# Reading a Helical Interface: A Minibinder Against an Archaeal Exosome Protein

The target is an exosome protein from Archaea; the sequence shown may be only one domain of it.

Target sequence: MTHQPFRGLVGLHRISWRATATALSNLDAIADGLAWLVGDPDEVELDRTASYHGPEVVLIDARTTNKKRALASLARLGEHNIQHLLASLEQRLDEQHVLHFRLELNALVDGEVVLAETSGTSTVKGQAKFEVYPGQPAADQIHDTIDIALNMAKEKGRDGA

Starting minibinder sequence: DELIDILNEAMRRYGKSPDMRYVLKRIYENSDFEEDIAQQLIRAVKYYIKRDNSEGLLEYLQKFKKAAIDN

Structure prediction before any mutation:
């Protein structure tokens, strides 16, 4: 039974995943990985016009503004990764209430979700925009929302594989 | 060698396609790739074989050939 009066307005507003593909990249595998993360292959878009060096660089984006889908998307990071994000929440949140993080691209292509701390290798950029009530600590509300995703991850992704 | 093995598998599965035979032969003939490039190629070919997606494989291999061989 809920005891928080304005719970329905607080949550994850949207999430986006972005990767770059080069001529040697497996574009289909990257698109599959992003489609899986966002939960809908129809949300994956290619943007060739972002390349300053001709057609050899392609931006691939997957995003959703559906709150339920966005939260499920965050939960697909899995329990371990979400706990890591919670432990580094202050460093990763900006003043717009967007959580910033990166995934190892080659791991995602191989079916594994691994947080990346640097851009020294190919990465997927994740951005999660939160909604918060004014007049209450934003970090606490965002932490609570991420806890919901953590519980979803525990229920759905708790195989030992 | 793992690269040669996976290219042989692609040829066995899809070599009836003239375009596929041509691109696979060109890759064989120029297969002295740096390790990270060879691993990307192996990973990609395995991806398409696992899904039985010969059209995707051909498209990937043609782009790979252009980038890594034809310069």

Every structure and every binding outcome below was computed, and none was measured in the laboratory.

## 1. Positions 40, 44 and 54

The first variant carried glutamate in place of Gln40, serine in place of Ala44 and alanine in place of Ser54. With these changes, the binder was predicted to bind the target about as tightly as before, so the working design remained the starting one.

On the binder's third helix, Gln40 had only grazed the target's Leu24 and Ser25; Glu40 instead hydrogen-bonded to the backbone of Asn26. Residue 44 rested against Asn26 as either alanine or serine, probably because both are small. Position 54, on the fourth helix, touched nothing steadily in either form. Binder Arg43 exchanged its salt bridge with Asp110 for a hydrogen bond to Asn106.

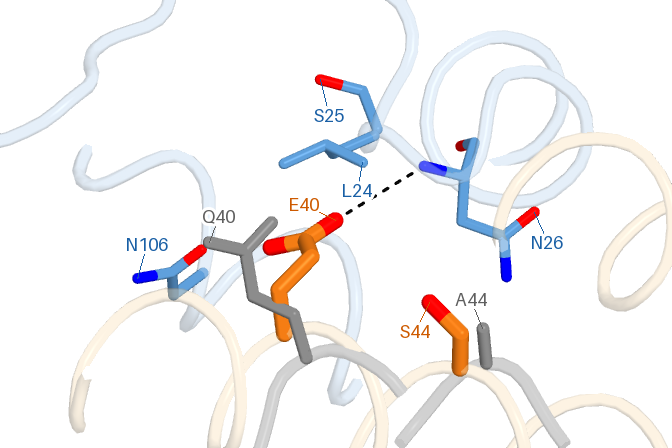
Glutamate in place of Gln40 and serine in place of Ala44, near target residues Leu24, Ser25, Asn26 and Asn106; old side chains are gray, new ones orange and target residues blue. In every panel, a dashed line is a polar contact in that particular model; the description keeps to bonds found in a majority of the models.

## 2. Positions 40, 47, 51 and 67

This variant combined glutamate in place of Gln40, isoleucine in place of Tyr47, threonine in place of Arg51 and leucine in place of Ala67. Its predicted affinity class was severely compromised, and the working design stayed unchanged.

Tyr47, on the third helix, had lain against the target's Asn26, Asp28 and Ala29, with hydrogen bonds to the Asp28 backbone and to Asp32. Arg51 had lightly touched Asp32, and Ala67 had brushed Ala23 and Leu24. The model could not place the variant reliably, so its new contacts are unknown. Isoleucine lacks tyrosine's aromatic ring, which may have contributed, but the four changes were not separated.

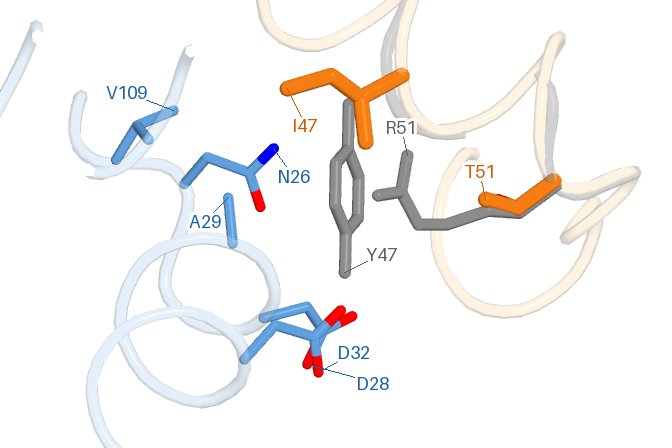
Isoleucine in place of Tyr47 and threonine in place of Arg51, laid onto the earlier design's pose near target residues Asn26, Asp28, Ala29, Asp32 and Val109.

## 3. Positions 43 and 59

Here serine replaced Arg43 and arginine replaced Glu59. In this variant, predicted recognition of the target was better, and both changes were carried into the working design.

Arg43 had formed a salt bridge with the target's Asp110; the shorter Ser43 kept a hydrogen bond to it. On the fourth helix, Glu59 had made no steady contact, whereas Arg59 came lightly against Asp28. A positive charge plausibly suits that acidic neighbor better than a negative one. Tyr47 also settled against Asp32. The two changes came together, so neither can claim the gain.

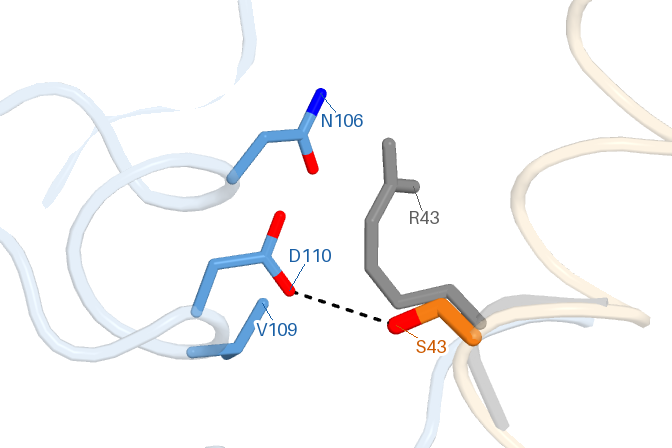
Serine in place of Arg43, near target residues Asn106, Val109 and Asp110.

## 4. Positions 40, 43, 51 and 67

The next variant had leucine in place of Gln40, leucine in place of Ser43, glutamine in place of Arg51 and threonine in place of Ala67. Its predicted binding was far worse than that of the working design, which was kept.

Before the changes, Ser43 hydrogen-bonded to the target's Asp110 and Arg51 formed a salt bridge with Asp32. Gln40 and Ala67 made only light contacts around Leu24. No dependable arrangement emerged for the variant. A greasy leucine at 43 is a poor chemical match for acidic Asp110, which may be part of the reason; the contacts cannot divide the loss among the four changes.

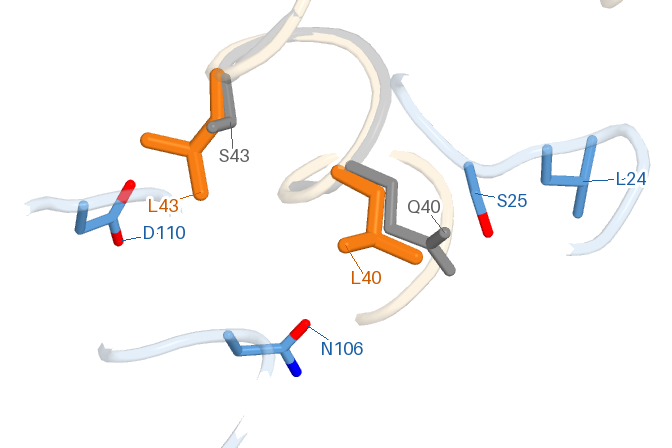
Leucine in place of Ser43 and leucine in place of Gln40, laid onto the earlier design's pose near target residues Leu24, Ser25, Asn106 and Asp110.

## 5. Positions 40, 44, 63 and 67

This variant joined serine in place of Gln40, leucine in place of Ala44, arginine in place of Lys63 and isoleucine in place of Ala67. The predicted affinity showed a steep decline from the working design, so none of the changes was retained.

Ala44 had sat against the target's Asn26, and Lys63, on the fourth helix, had rested on Ala23. The variant's own interface could not be modelled with confidence. Leucine is much bulkier than alanine and may have crowded the space beside Asn26. The arginine at 63 cannot be judged from this mixture.

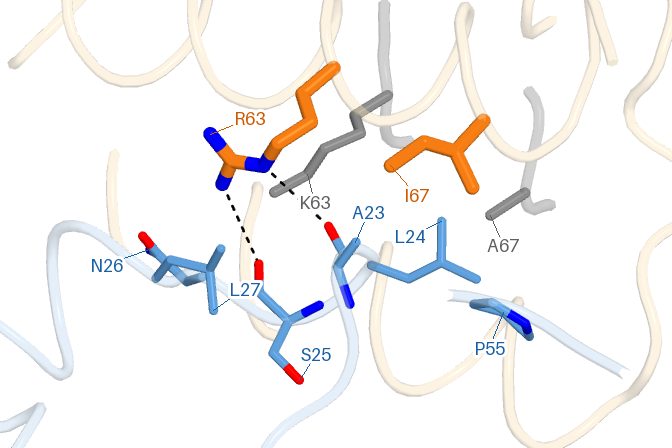
Arginine in place of Lys63 and isoleucine in place of Ala67, near target residues Ala23, Leu24, Ser25, Asn26, Leu27 and Pro55.

## 6. Positions 40, 48, 60 and 68

Leucine in place of Gln40, histidine in place of Tyr48, methionine in place of Tyr60 and glycine in place of Ala68 made up this variant. The predicted binding outlook was strongly negative, and the working design stood.

Two tyrosines had been doing substantial work. Tyr48 hydrogen-bonded to and packed against the target's Asn26 and Asp28; Tyr60 lay on Asn26 and hydrogen-bonded to the backbone of Leu24. Ala68 had touched Leu24 only lightly. The variant's placement was too uncertain to read. Methionine's side chain cannot supply Tyr60's hydrogen bond, a plausible but unisolated cause.

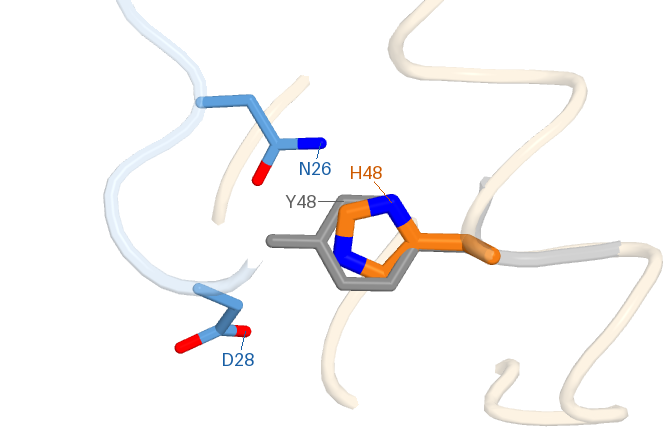
Histidine in place of Tyr48, laid onto the earlier design's pose near target residues Asn26 and Asp28.

## 7. Positions 47 and 48

Lysine replaced Tyr47 and arginine replaced Tyr48. With both changes, the binder was predicted to bind the target far less tightly, and the working design kept its tyrosines.

These neighbors had covered the target's Asn26, Asp28, Ala29 and Asp32 with aromatic surface and hydrogen bonds. Positive side chains might seem natural partners for two aspartates, yet the model found no trustworthy pose. The likely lesson is that charge attraction did not compensate for the lost aromatic rings, although the pair was tested only together.

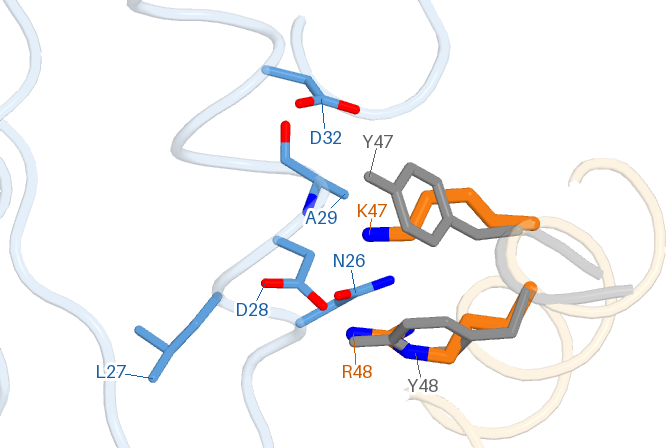
Lysine in place of Tyr47 and arginine in place of Tyr48, laid onto the earlier design's pose near target residues Asn26, Leu27, Asp28, Ala29 and Asp32.

## 8. Positions 44, 47 and 67

The changes were arginine in place of Ala44, phenylalanine in place of Tyr47 and threonine in place of Ala67. Predicted affinity was badly compromised, and the working design was not altered.

Phenylalanine keeps the ring of Tyr47 but lacks the hydroxyl, so it could not reproduce the side-chain hydrogen bonds to the target's Asp32 and the Asp28 backbone. Meanwhile, a long arginine replaced the small Ala44 beside Asn26. That bulk is a reasonable suspect, but without a reliable pose the contacts cannot say which change mattered most.

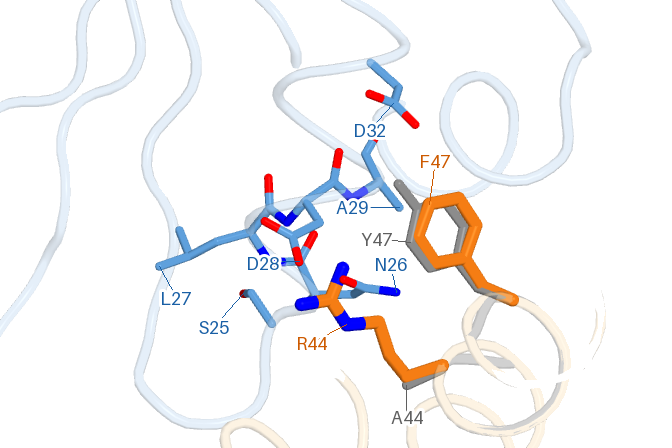
Phenylalanine in place of Tyr47 and arginine in place of Ala44, laid onto the earlier design's pose near target residues Ser25, Asn26, Leu27, Asp28, Ala29 and Asp32.

## 9. Positions 37 and 63

Glutamate took the place of Ile37, and leucine took the place of Lys63. In this variant, predicted recognition of the target was poorer, and the working design was kept.

Ile37, on the third helix, had packed against the target's Leu24. Glu37 still did so, and Gln40 joined it there. Leu63, however, lost the contact Lys63 had made with Ala23. A charged glutamate is also a less natural partner for greasy Leu24 than isoleucine. Either effect could have contributed.

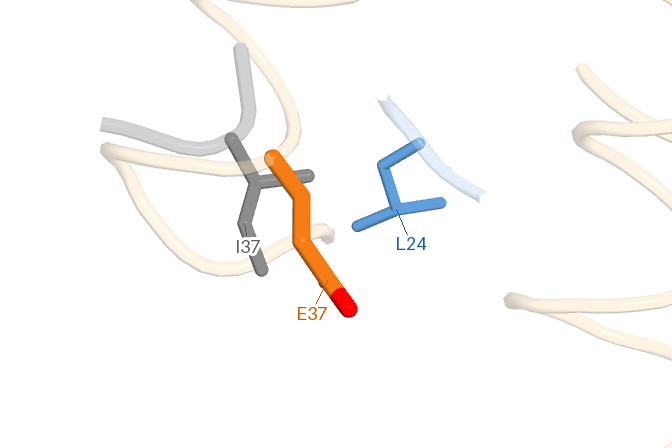
Glutamate in place of Ile37, near target residue Leu24.

## 10. Positions 37, 47 and 67

This variant had valine in place of Ile37, lysine in place of Tyr47 and valine in place of Ala67. Its predicted binding was far worse than that of the working design, which again went forward unchanged.

Valine at 37 was a modest reduction in greasy bulk facing the target's Leu24. Lysine at 47 was the more drastic substitution, removing an aromatic ring from beside Asp28, Ala29 and Asp32. That loss may explain much of the result, but the model gave no secure interface to confirm it.

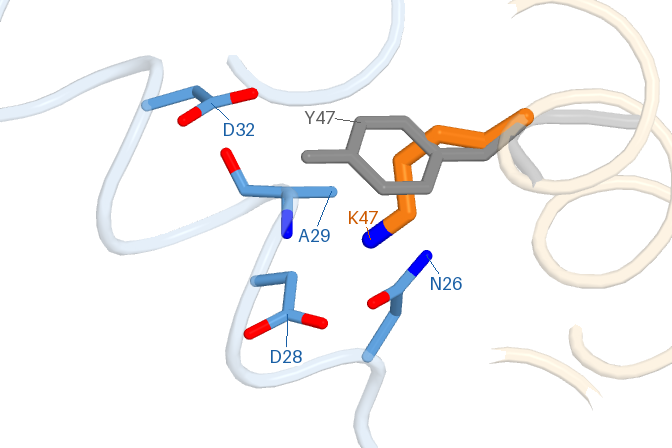
Lysine in place of Tyr47, laid onto the earlier design's pose near target residues Asn26, Asp28, Ala29 and Asp32.

## 11. Positions 44 and 68

Glutamate replaced Ala44, and isoleucine replaced Ala68. The predicted affinity fell far below that of the working design, and both alanines stayed.

Ala44 had packed against the target's Asn26, while Ala68, near the end of the fourth helix, had lightly met Leu24. Both replacements were larger, so crowding is a plausible explanation. With no settled pose to inspect, it remains an inference, and the two positions cannot be ranked.

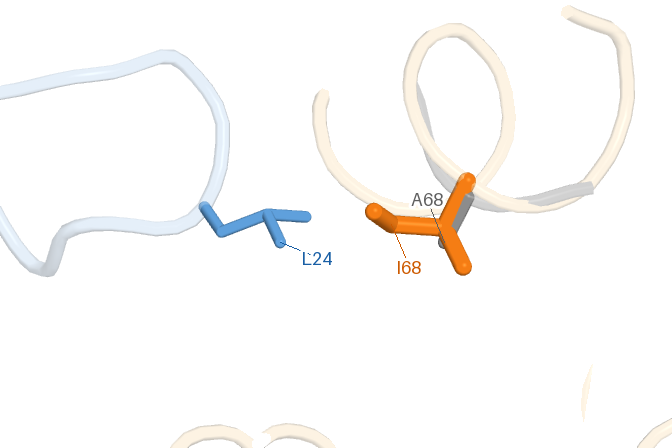
Isoleucine in place of Ala68, laid onto the earlier design's pose near target residue Leu24.

## 12. Positions 1, 43, 44 and 47

This variant brought together asparagine in place of Asp1, arginine in place of Ser43, serine in place of Ala44 and tryptophan in place of Tyr47. The predicted binding outlook was strongly positive, a large gain, and all four changes entered the working design.

Trp47 gave up Tyr47's hydrogen bonds but still packed against the target's Asp28, Ala29 and Asp32. Its broad aromatic surface may have compensated. Arg43 now lay against Asn106 rather than bonding to Asp110, and Ser44 stayed on Asn26. Tyr60 added contact with Ser25, while Arg51 lost its salt bridge with Asp32. Residue 1 touched nothing steadily before or after. The gain belongs to the set, not to any proven single change.

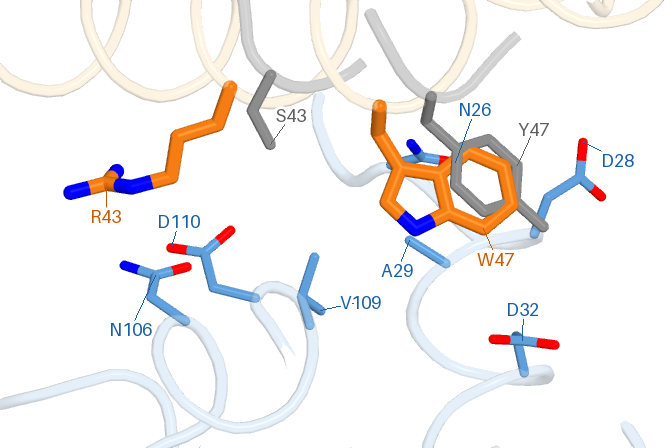
Tryptophan in place of Tyr47 and arginine in place of Ser43, near target residues Asn26, Asp28, Ala29, Asp32, Asn106, Val109 and Asp110.

## 13. Positions 22, 26 and 63

Glutamate in place of Tyr22, lysine in place of Arg26 and arginine in place of Lys63 were introduced together. With them, the binder was predicted to bind the target more tightly, and the working design took on all three.

Residues 22 and 26, on the second helix, had no steady target contact in either form. At 63, lysine had only skimmed Ala23 and Leu27. Arg63 packed on Leu27 and hydrogen-bonded to the backbone of Thr22, Ala23 and Ser25. Arginine's several hydrogen-bonding groups suit such a site, making it the likeliest contributor, though it was not tested alone.

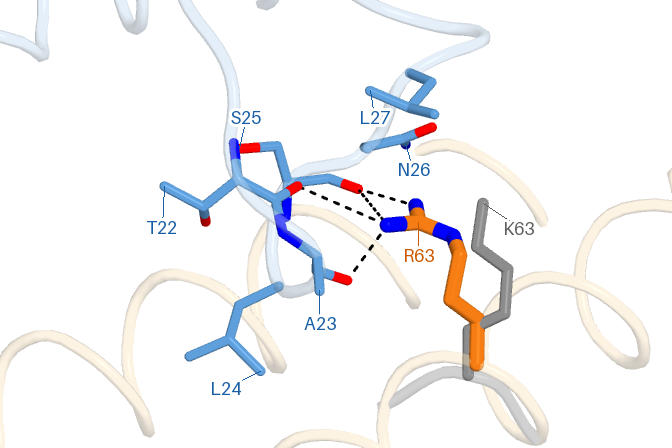
Arginine in place of Lys63, near target residues Thr22, Ala23, Leu24, Ser25, Asn26 and Leu27.

## 14. Positions 43 and 59

Glutamate replaced Arg43, and leucine replaced Arg59. The predicted affinity class was compromised, and the working design retained both arginines.

Arg43 had packed against the target's Asn106, and Arg59 had formed a salt bridge with Asp28. Neither replacement made a steady contact. Uncharged leucine could not pair with Asp28, which offers one likely reason for the decline; the loss at 43 may have added to it.

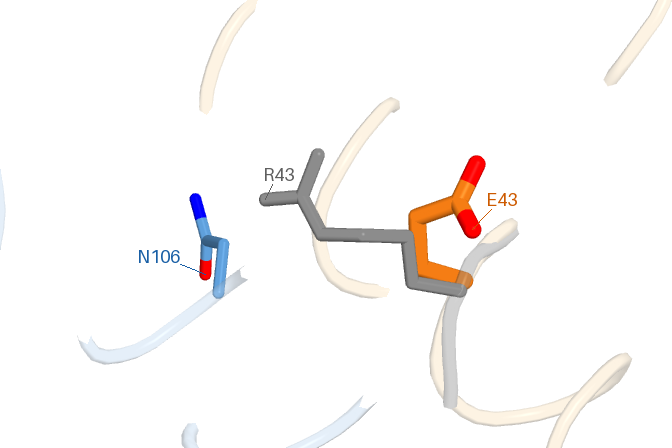
Glutamate in place of Arg43, near target residue Asn106.

## 15. Positions 43, 44, 64 and 68

The variant contained glutamine in place of Arg43, glutamine in place of Ser44, valine in place of Phe64 and serine in place of Ala68. Predicted recognition of the target was far poorer, and the working design was left as it was.

Arg43 had rested on the target's Asn106, Ser44 on Asn26 and Phe64 on Leu24, with Ala68 only lightly involved. Valine offers less greasy surface than phenylalanine and no ring, a plausible weakness opposite Leu24. The new interface could not be resolved, so the share owed to each change is unknown.

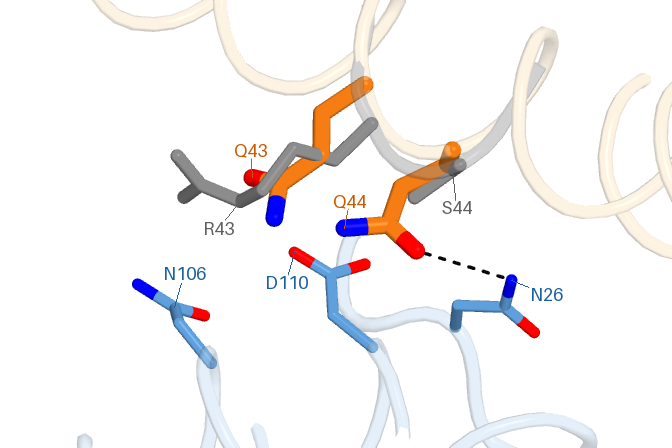
Glutamine in place of Arg43 and glutamine in place of Ser44, near target residues Asn26, Asn106 and Asp110.

## 16. Positions 60 and 63

Leucine replaced Tyr60, and glutamine replaced Arg63. Predicted binding was far worse than that of the working design, which therefore kept both residues.

Tyr60 had packed against the target's Ser25 and Asn26 and hydrogen-bonded to the Leu24 backbone. Arg63 had held the backbone of Thr22, Ala23 and Ser25 while resting on Leu27. Leucine's side chain cannot form hydrogen bonds, so losing Tyr60's polar contact is a likely factor. No credible pose showed what Gln63 did.

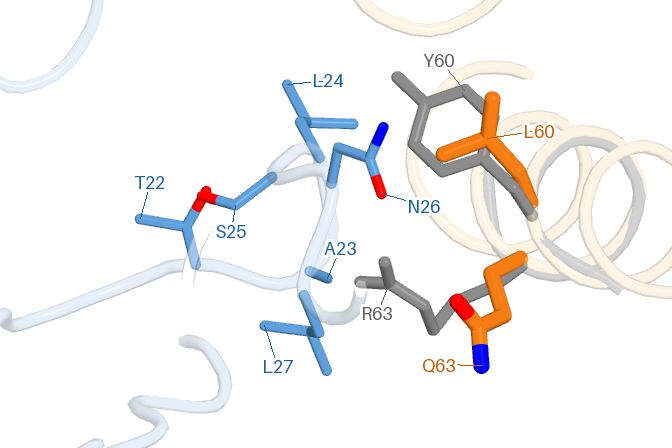
Glutamine in place of Arg63 and leucine in place of Tyr60, laid onto the earlier design's pose near target residues Thr22, Ala23, Leu24, Ser25, Asn26 and Leu27.

## What this target wants from a binder

The best design overall was the variant from section 13, predicted to bind far better than the starting design, with a confidently modelled interface.

Final binder sequence: NELIDILNEAMRRYGKSPDMREVLKKIYENSDFEEDIAQQLIRSVKWYIKRDNSEGLLRYLQRFKKAAIDN

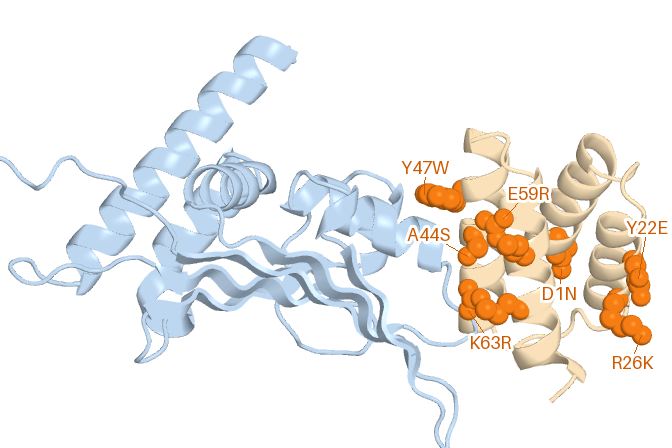
The whole final complex, with the target in pale blue, the binder in pale orange and the side chains that differ from the start as orange spheres.

The predictions favor two neighboring binder helices that grip the target's loop from Thr22 to Asn26 and the helix that follows it. On the third helix, position 47 favors a large aromatic, with tryptophan in the best design; isoleucine, lysine and phenylalanine all appeared in failed combinations. Tyr48 should stay, since it both packs and hydrogen-bonds at Asn26 and Asp28. Position 44 favors alanine or serine, and bulkier residues are best avoided there. Ile37 offers a greasy match for Leu24. Position 43 is context-dependent: serine and arginine each appeared in improved designs, while leucine, glutamate and glutamine appeared only in weaker ones.

On the fourth helix, Tyr60 and Arg63 are favored for their hold on the loop's backbone, Arg59 for its charge pairing with Asp28, and Phe64 for its packing on Leu24. Ala67 and Ala68 are best left small, as every replacement tried there came in a losing combination. Because most changes were tested in groups, these are preferences to test one at a time, not settled rules.